The starting design is a 77-residue helical minibinder, and its target is a DUF7674 domain-containing protein from Hymenobacter.

The target sequence: MTSALVFQPDEYYPTISTKLLAAVPEFVTVFDVDDPADIYLVIGEFSRFLIASHTNPTLFQRCMDFINKSFELGGQETQDMLWVQVFESVDDHKEVLPQFASHLSPYIRTLFEAYQQACIETRNRFLKQGQ

The starting binder: MDKKELKEKAFERLEERAEEYKFSDEEAEFLDERAERVIDYQLDRLMSSGDLSDEEILEKIVFQNISLVFWLRAAEQ

Co-folded model of the target and the binder:
Amino acid sequence: MTSALVFQPDEYYPTISTKLLAAVPEFVTVFDVDDPADIYLVIGEFSRFLIASHTNPTLFQRCMDFINKSFELGGQETQDMLWVQVFESVDDHKEVLPQFASHLSPYIRTLFEAYQQACIETRNRFLKQGQ
Amino acid sequence: MDKKELKEKAFERLEERAEEYKFSDEEAEFLDERAERVIDYQLDRLMSSGDLSDEEILEKIVFQNISLVFWLRAAEQ
């Protein structure tokens, strides 16, 4: 594992929009992708689509297949972007969180569960009364 | 507040939390470098929801970035 303190761009990152539209063509009906090279913008909108799709099990599964595959095949740049635009967004939606976590591949789920523990620590410190 | 003002206040709060939680120089540098890279996107996402106050946006931004530092700390143990 490379040091988390060093950002490293990756070759998978610029291909994400094309792969998303191929895997989840329904996304275009909700968001017209005018600049597929703006990966953060595209995946930010996709995270809203993912959350909205949680009541459609087949669609949600395909969305999660794309996320798992991208995280596994991408490098640090892709993983960092998915963290910001997907994991942080879903963590703020408790109604989707268990379903999202259950659809993560085992390795990614382990990372996400560790992140959830870190979020618990942060929340405890934010809610802590003054000492 | 506009986006620029929210960003400035977010960095102020991140610095205050880094001092409060006694982040090492390495942890504080990681926090600052990552926030500089992603905070505009975090702000765009949270501001576009339309339902969050400035305070809620700031709290979420700080929460998300601080949580990543604690995640890094745990992974390195």
């Amino acid at each position: 594992m490379t040091s988390a303190l060093v950002f490293q761009p990756d070759e998978y990152y610029p291909t994400i929009s094309t792969k998303l539209l191929a895997a989840v063509p329904e996304f275009v009906t909700v968001f017209d992708v005018d600049d597929p090279a703006d990966i953060y913008l595209v995946i930010g909108e996709f995270s809203r689509f993912l959350i909205a799709s949680h009541t459609n099990p087949t669609l949600f599964q395909r969305c999660m297949d794309f996320i798992n595959k991208s995280f596994e095949l991408g490098g640090q740049e892709t993983q960092d972007m998915l963290w910001v635009q997907v994991f942080e967004s879903v963590d703020d939606h408790k109604e989707v969180l268990p379903q999202f976590a259950s659809h993560l591949s085992p390795y990614i789920r382990t990372l996400f569960e560790a992140y959830q523990q870190a979020c618990i620590e942060t929340r405890n410190r934010f809610l802590k009364q003054g000492q | 507040m506009d986006k620029k003002e929210l960003k400035e206040k977010a960095f102020e709060r991140l610095e205050e939390r880094a001092e409060e939680y006694k982040f090492s120089d390495e942890e504080a540098e990681f926090l600052d470098e990552r926030a500089e890279r992603v905070i505009d996107y975090q702000l765009d996402r949270l501001m576009s929801s339309g339902d969050l106050s400035d305070e809620e946006i700031l709290e979420k931004i700080v929460f998300q970035n601080i949580s990543l530092v604690f995640w890094l700390r745990a992974a390195e143990q």

The binder's second helix presents a largely polar face, with R34 and R37 forming salt bridges to the target's D80, and Q42 and R45 reaching the target's E88. Its third helix is more hydrophobic: F63 and F70 lie around the target's T122, while L68 and W71 rest against the target's W83 and Y115. From the first helix, R17 and Y21 meet the target's F126 and R125, respectively.

Every structure and every change in binding described here is computed rather than measured. Each round edits the incumbent, the best binder so far.

How would you describe the combined impact of R37->D, Q42->R and R45->K on binding?

Strongly negative, the prediction says. The edited binder has no reliable placement on the target, so its new contacts cannot be read. Originally, binder R37 pairs with target D80, and binder Q42 and R45 both engage target E88. An aspartate at 37 would plausibly repel D80, but the effects of the three edits cannot be separated here.

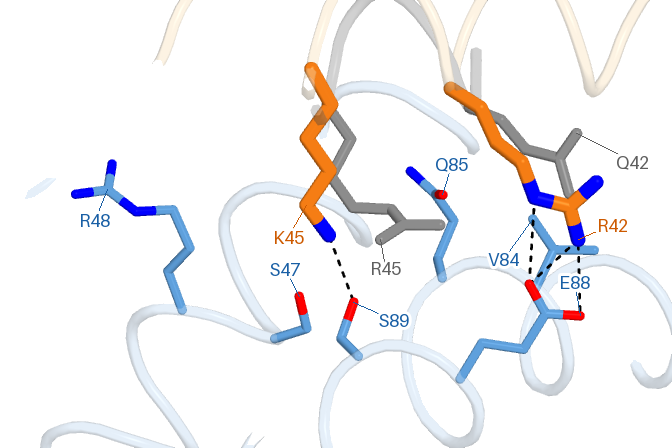
R45->K and Q42->R near the target's V84, Q85 and E88, with old side chains in gray, new ones in orange and target residues in blue. The close-ups each come from a single predicted structure, whose polar contacts are dashed; the text counts only contacts that most of the models share.

Does the R37->F variant enhance binding to the target?

No, it sharply reduces predicted binding. The arginine lies against the target's F7 and forms a salt bridge with D80, whereas the phenylalanine leans on the target's Y40. The binder's R34 loses its own bridge to D80 as well. An aromatic contact seems a poor exchange for charge pairing at this acidic spot.

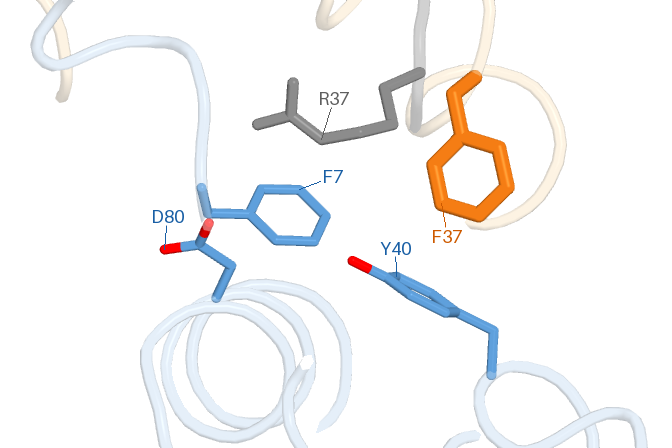
R37->F with the target's F7, Y40 and D80.

Could you tell me whether F30->M improves this binder's affinity?

No, modelled affinity drops. Both side chains reach from the second helix to the target's L5, although elsewhere binder L68 loses contact with target W83. A flexible methionine may support the interface less well than a rigid ring, but the contact at position 30 does not itself explain the decline.

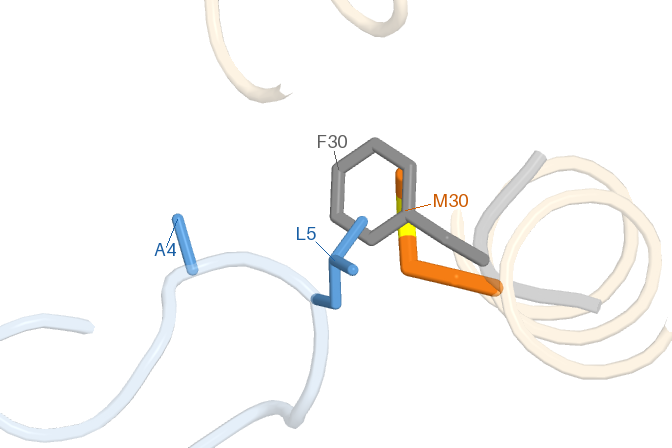
F30->M beside the target's A4 and L5.

With R17->K, R37->M and S48->D, does the binder become less sticky toward the target?

Yes, it is predicted to be much less sticky. K17 stays against the target's F126 and adds a hydrogen bond to Q129. However, M37 only grazes the target's D80, and D48 gives up the serine's hydrogen bond to the target's R48. The missing salt bridge at 37 is a reasonable suspect, given the phenylalanine result, though this round does not isolate it.

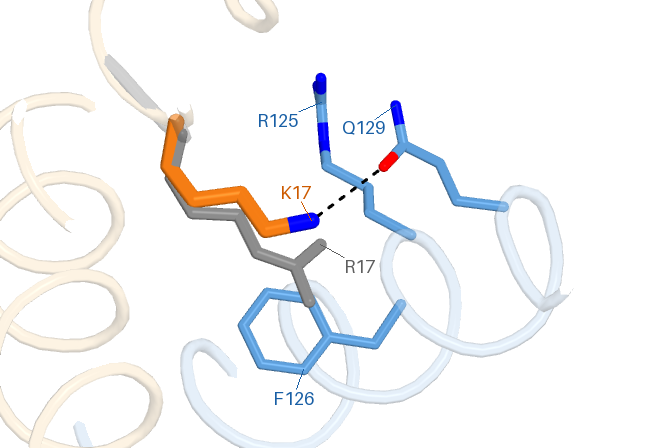
R17->K with the target's R125, F126 and Q129.

What is the likely consequence of R37->N for target engagement?

Weaker engagement is expected, though the loss is smaller than with phenylalanine. Asparagine is polar but short and neutral, and it finds no lasting partner where arginine reaches the target's F7 and D80. The replacements tried at 37 together suggest that this site needs length combined with positive charge.

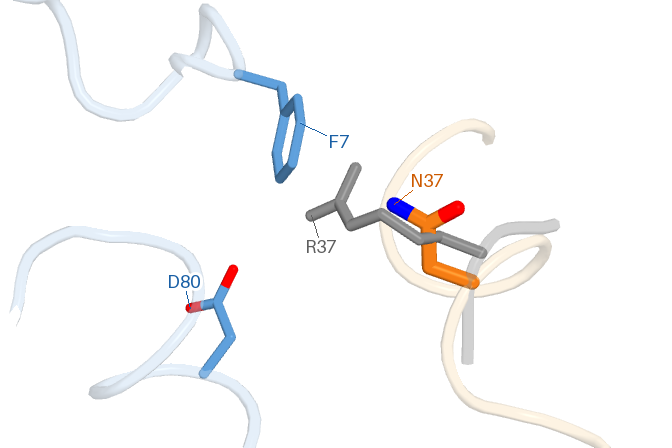
R37->N near the target's F7 and D80.

If R45->K were adopted alone, would it be worth keeping?

Yes, predicted binding improves, and this variant becomes the incumbent. Lysine preserves the salt bridge to the target's E88 and the hydrogen bond to the backbone of V84, while dropping the bond to Q85. Binder R34 also loses its bridge to target D80, and binder S67 its contact with target Y115. These losses do not explain the gain; perhaps the compact charged tip fits more easily. The same edit was part of the first round, so a poor combination can conceal a useful change.

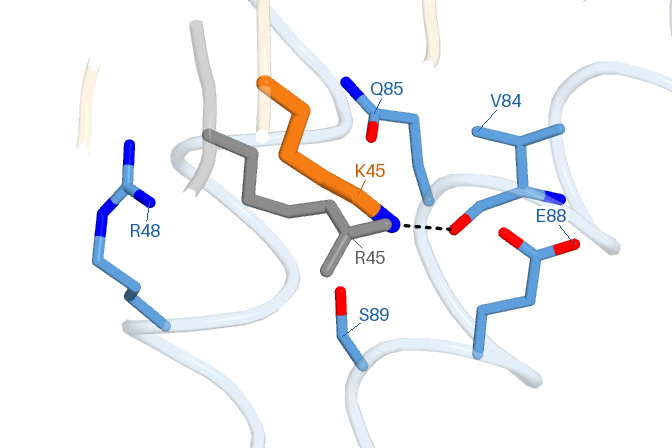
R45->K among the target's V84, Q85, E88 and S89.

What impact does E20->D have on binding?

A negligible one, by prediction, and the incumbent stays. This first-helix residue only brushes the target's Q129 as either glutamate or aspartate. Shortening it while keeping its charge apparently disturbs little.

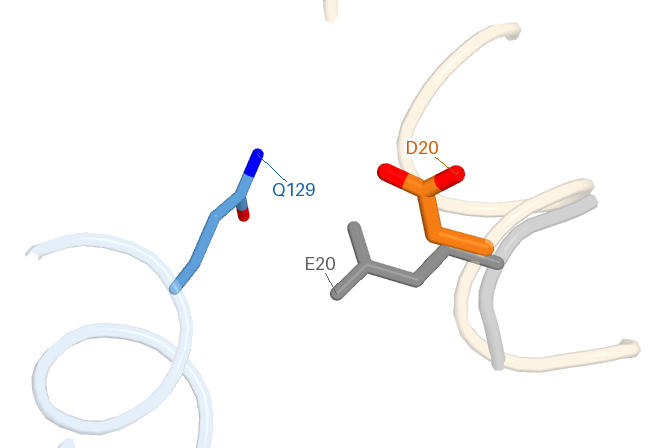
E20->D beside the target's Q129.

Does S67->H strengthen the binder's hold on the target?

No, computed binding is far weaker. The small serine in the third helix sits against the target's C119 and hydrogen-bonds to T122. Histidine loses both interactions and meets the target's Y115, and the binder shifts position. Among the accompanying changes, binder Y21 leaves target R125 and binder R34 switches from target E88 to D80. The ring is probably too bulky for this close approach between helices.

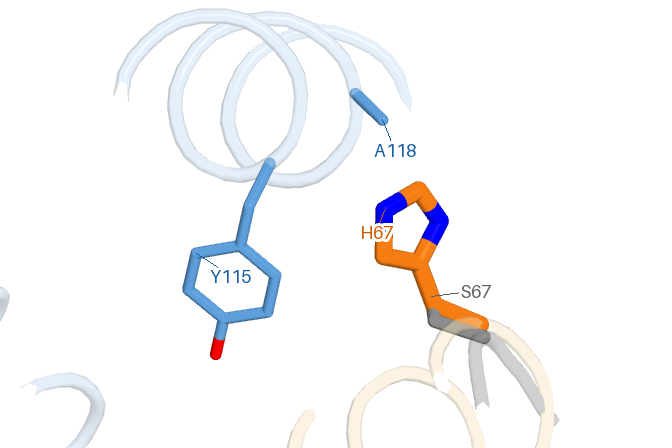
S67->H near the target's Y115 and A118, with the old binder overlaid on the new pose.

Would you tell me whether F63->D raises affinity for the target?

No, predicted affinity falls steeply. The phenylalanine spreads from the third helix across the target's C119, T122, R123 and F126. Aspartate merely skims the first three and forms no salt bridge with R123. Contacts along the binder's second helix rearrange too. The likely cost is the replacement of a broad nonpolar surface by a small charged group that prefers water.

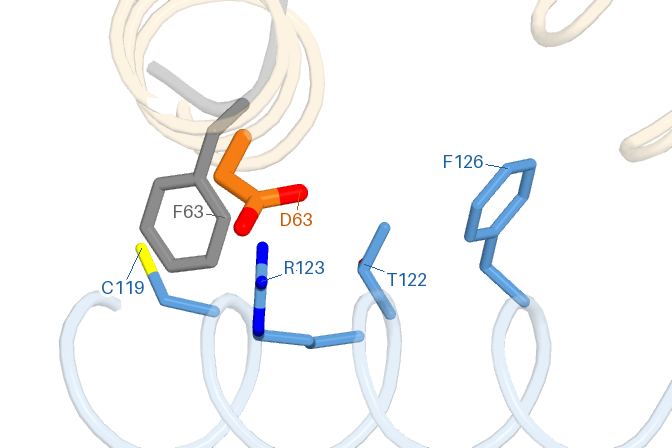
F63->D with the target's C119, T122, R123 and F126.

Is the binder any less sticky with Q64->W?

No, it is modelled as about equally sticky, and the edit is not kept. Tryptophan lies against the target's E88 just as glutamine does. Binder S67 regains target Y115, and binder R34 trades target E88 for D80. This third-helix position appears to have room for a large ring without gaining much from it.

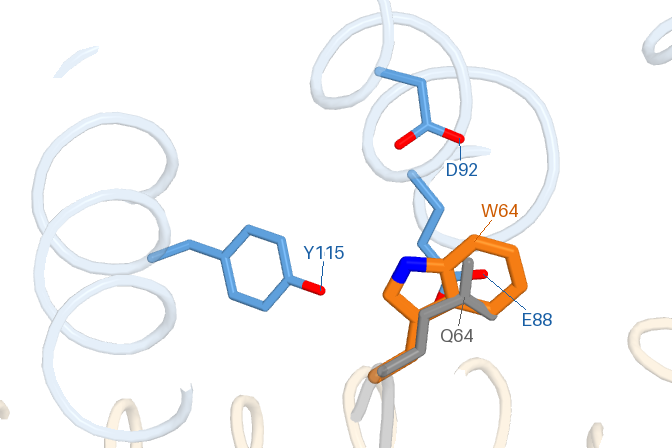
Q64->W near the target's E88, D92 and Y115.

What would you predict for target engagement after Q64->F, S67->T and L68->M?

Stronger engagement is predicted, and all three edits join K45 in the incumbent. F64 remains against the target's E88. T67 keeps the serine's contact with target C119 and its hydrogen bond to T122, while also reaching Y115 and A118. M68 touches the target's Y115 as well as W83. Binder R34 loses its bridge to target E88. Threonine adds a methyl group without giving up the hydroxyl, and methionine can bend along aromatic faces, so a snugger fit is plausible, though this round alone credits no single edit.

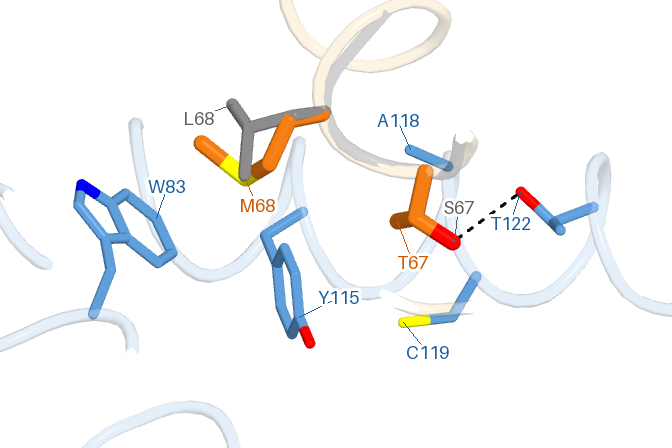
S67->T and L68->M among the target's W83, Y115, A118, C119 and T122.

Would M68->L, which restores the original residue, be worth adopting?

No, computed binding declines, so M68 stays. With binder F64 and T67 unchanged, this comparison shows that methionine makes a contribution of its own. Both side chains touch the target's W83 and Y115, so the contacts do not reveal why. The unbranched chain and polarizable sulfur may suit those rings better.

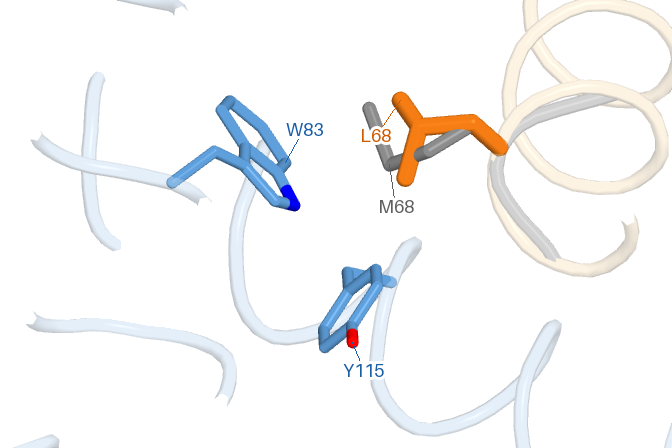
M68->L against the target's W83 and Y115.

How would you describe the effect of R17->K, Y41->K and A75->L together?

Negligible in the prediction, so none is carried forward. K17 keeps the target's F126 and now hydrogen-bonds to Q129, and K41 takes over the tyrosine's contact with the target's Y40. Near the end of the third helix, L75 reaches the target's L111 and A114, where alanine has no consistent contact. Among other changes, binder Q42 and K45 lose their polar links to target E88. Gains and losses may cancel, or each may simply be small.

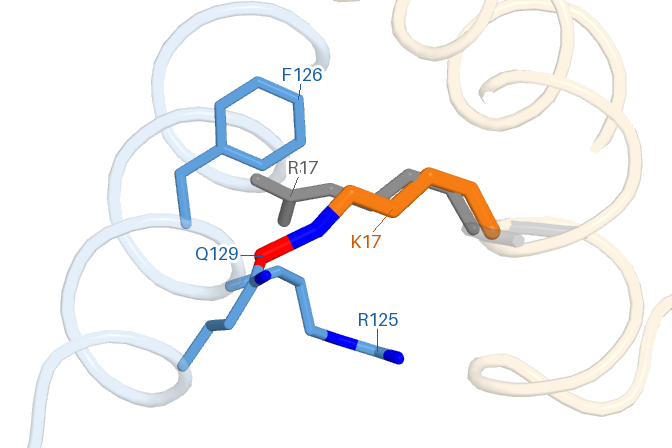
R17->K alongside the target's R125, F126 and Q129.

Does the variant with Y21->V, K45->R and W71->Y enhance binding?

No, it greatly reduces modelled binding. Y71 still lies among the target's W83, L111, A114 and Y115, but lacks the tryptophan's hydrogen bond to the L111 backbone. V21 scarcely reaches the target's R125, on which the tyrosine rests. R45 regains its bond to the target's Q85, yet undoes an earlier improvement. Any of the three could contribute to the loss.

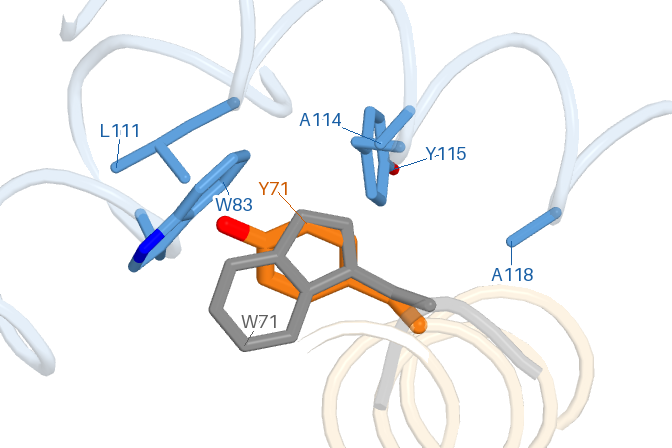
W71->Y with the target's W83, L111, A114, Y115 and A118.

May I ask whether K22->G improves affinity?

No, expected affinity is steady, and the incumbent keeps K22. The position lies in a binder loop, and neither residue makes sustained contact with the target. Binder R17 slips away from target Q129, apparently at little cost.

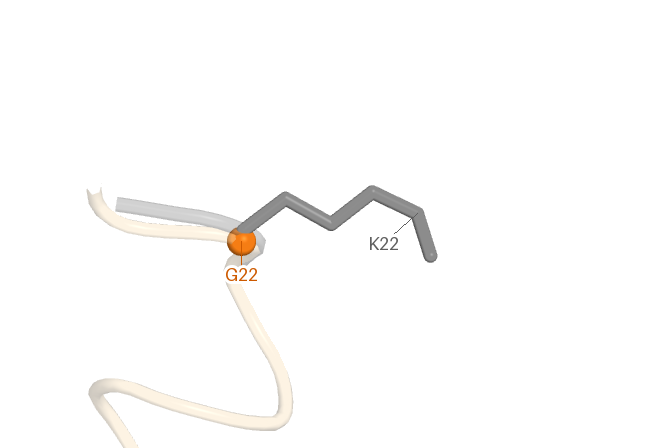
K22->G, with no target residue close enough to be drawn.

With K45->R, F63->V and F64->L, does the binder lose any stickiness?

No, it is predicted to be about as sticky, and the incumbent is unchanged. V63 touches the same target residues as phenylalanine: C119, T122, R123 and F126. L64 stays against the target's E88 and adds a hydrogen bond from its backbone to the target's Y115. R45 retains the links to the target's V84 and E88 and also meets S89. Set beside the aspartate result, this suggests that nonpolar character matters more at 63 than an aromatic ring, although the edits may offset one another.

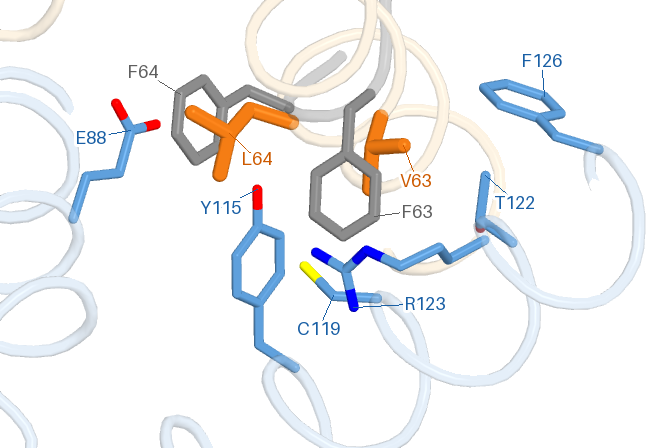
F63->V and F64->L with the target's E88, Y115, C119, T122, R123 and F126.

Which design comes out best overall?

It is the incumbent carrying R45->K, Q64->F, S67->T and L68->M. It is predicted to bind far better than the starting design, and its interface is modelled with confidence.

Its sequence: MDKKELKEKAFERLEERAEEYKFSDEEAEFLDERAERVIDYQLDKLMSSGDLSDEEILEKIVFFNITMVFWLRAAEQ

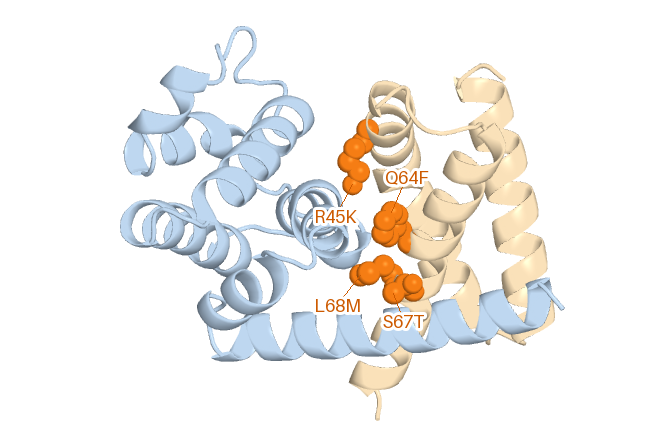
The whole final complex, with the target in pale blue, the binder in pale orange and the side chains that differ from the start as orange spheres.

What does this target want from a binder?

Along the binder's second helix, the predictions favor positive charges facing the target's acids: arginine at 37 for D80, and lysine at 45 for E88, with binder Q42 adding a hydrogen bond.

Along the third helix, they favor closely fitted, mostly nonpolar side chains. Position 63 suits a hydrophobic residue, 67 a small one whose hydroxyl can bond to the target's T122, and 68 a methionine against the target's W83 and Y115. Position 64 accepts varied side chains. Binder F30 is preferred to methionine, and W71 and Y21 are prudent to retain, although they are only ever changed together.

The predictions argue most strongly against removing the arginine at 37, putting an acid at 63 or crowding 67 with a ring. The edits tried at peripheral positions 20 and 22 offer little either way.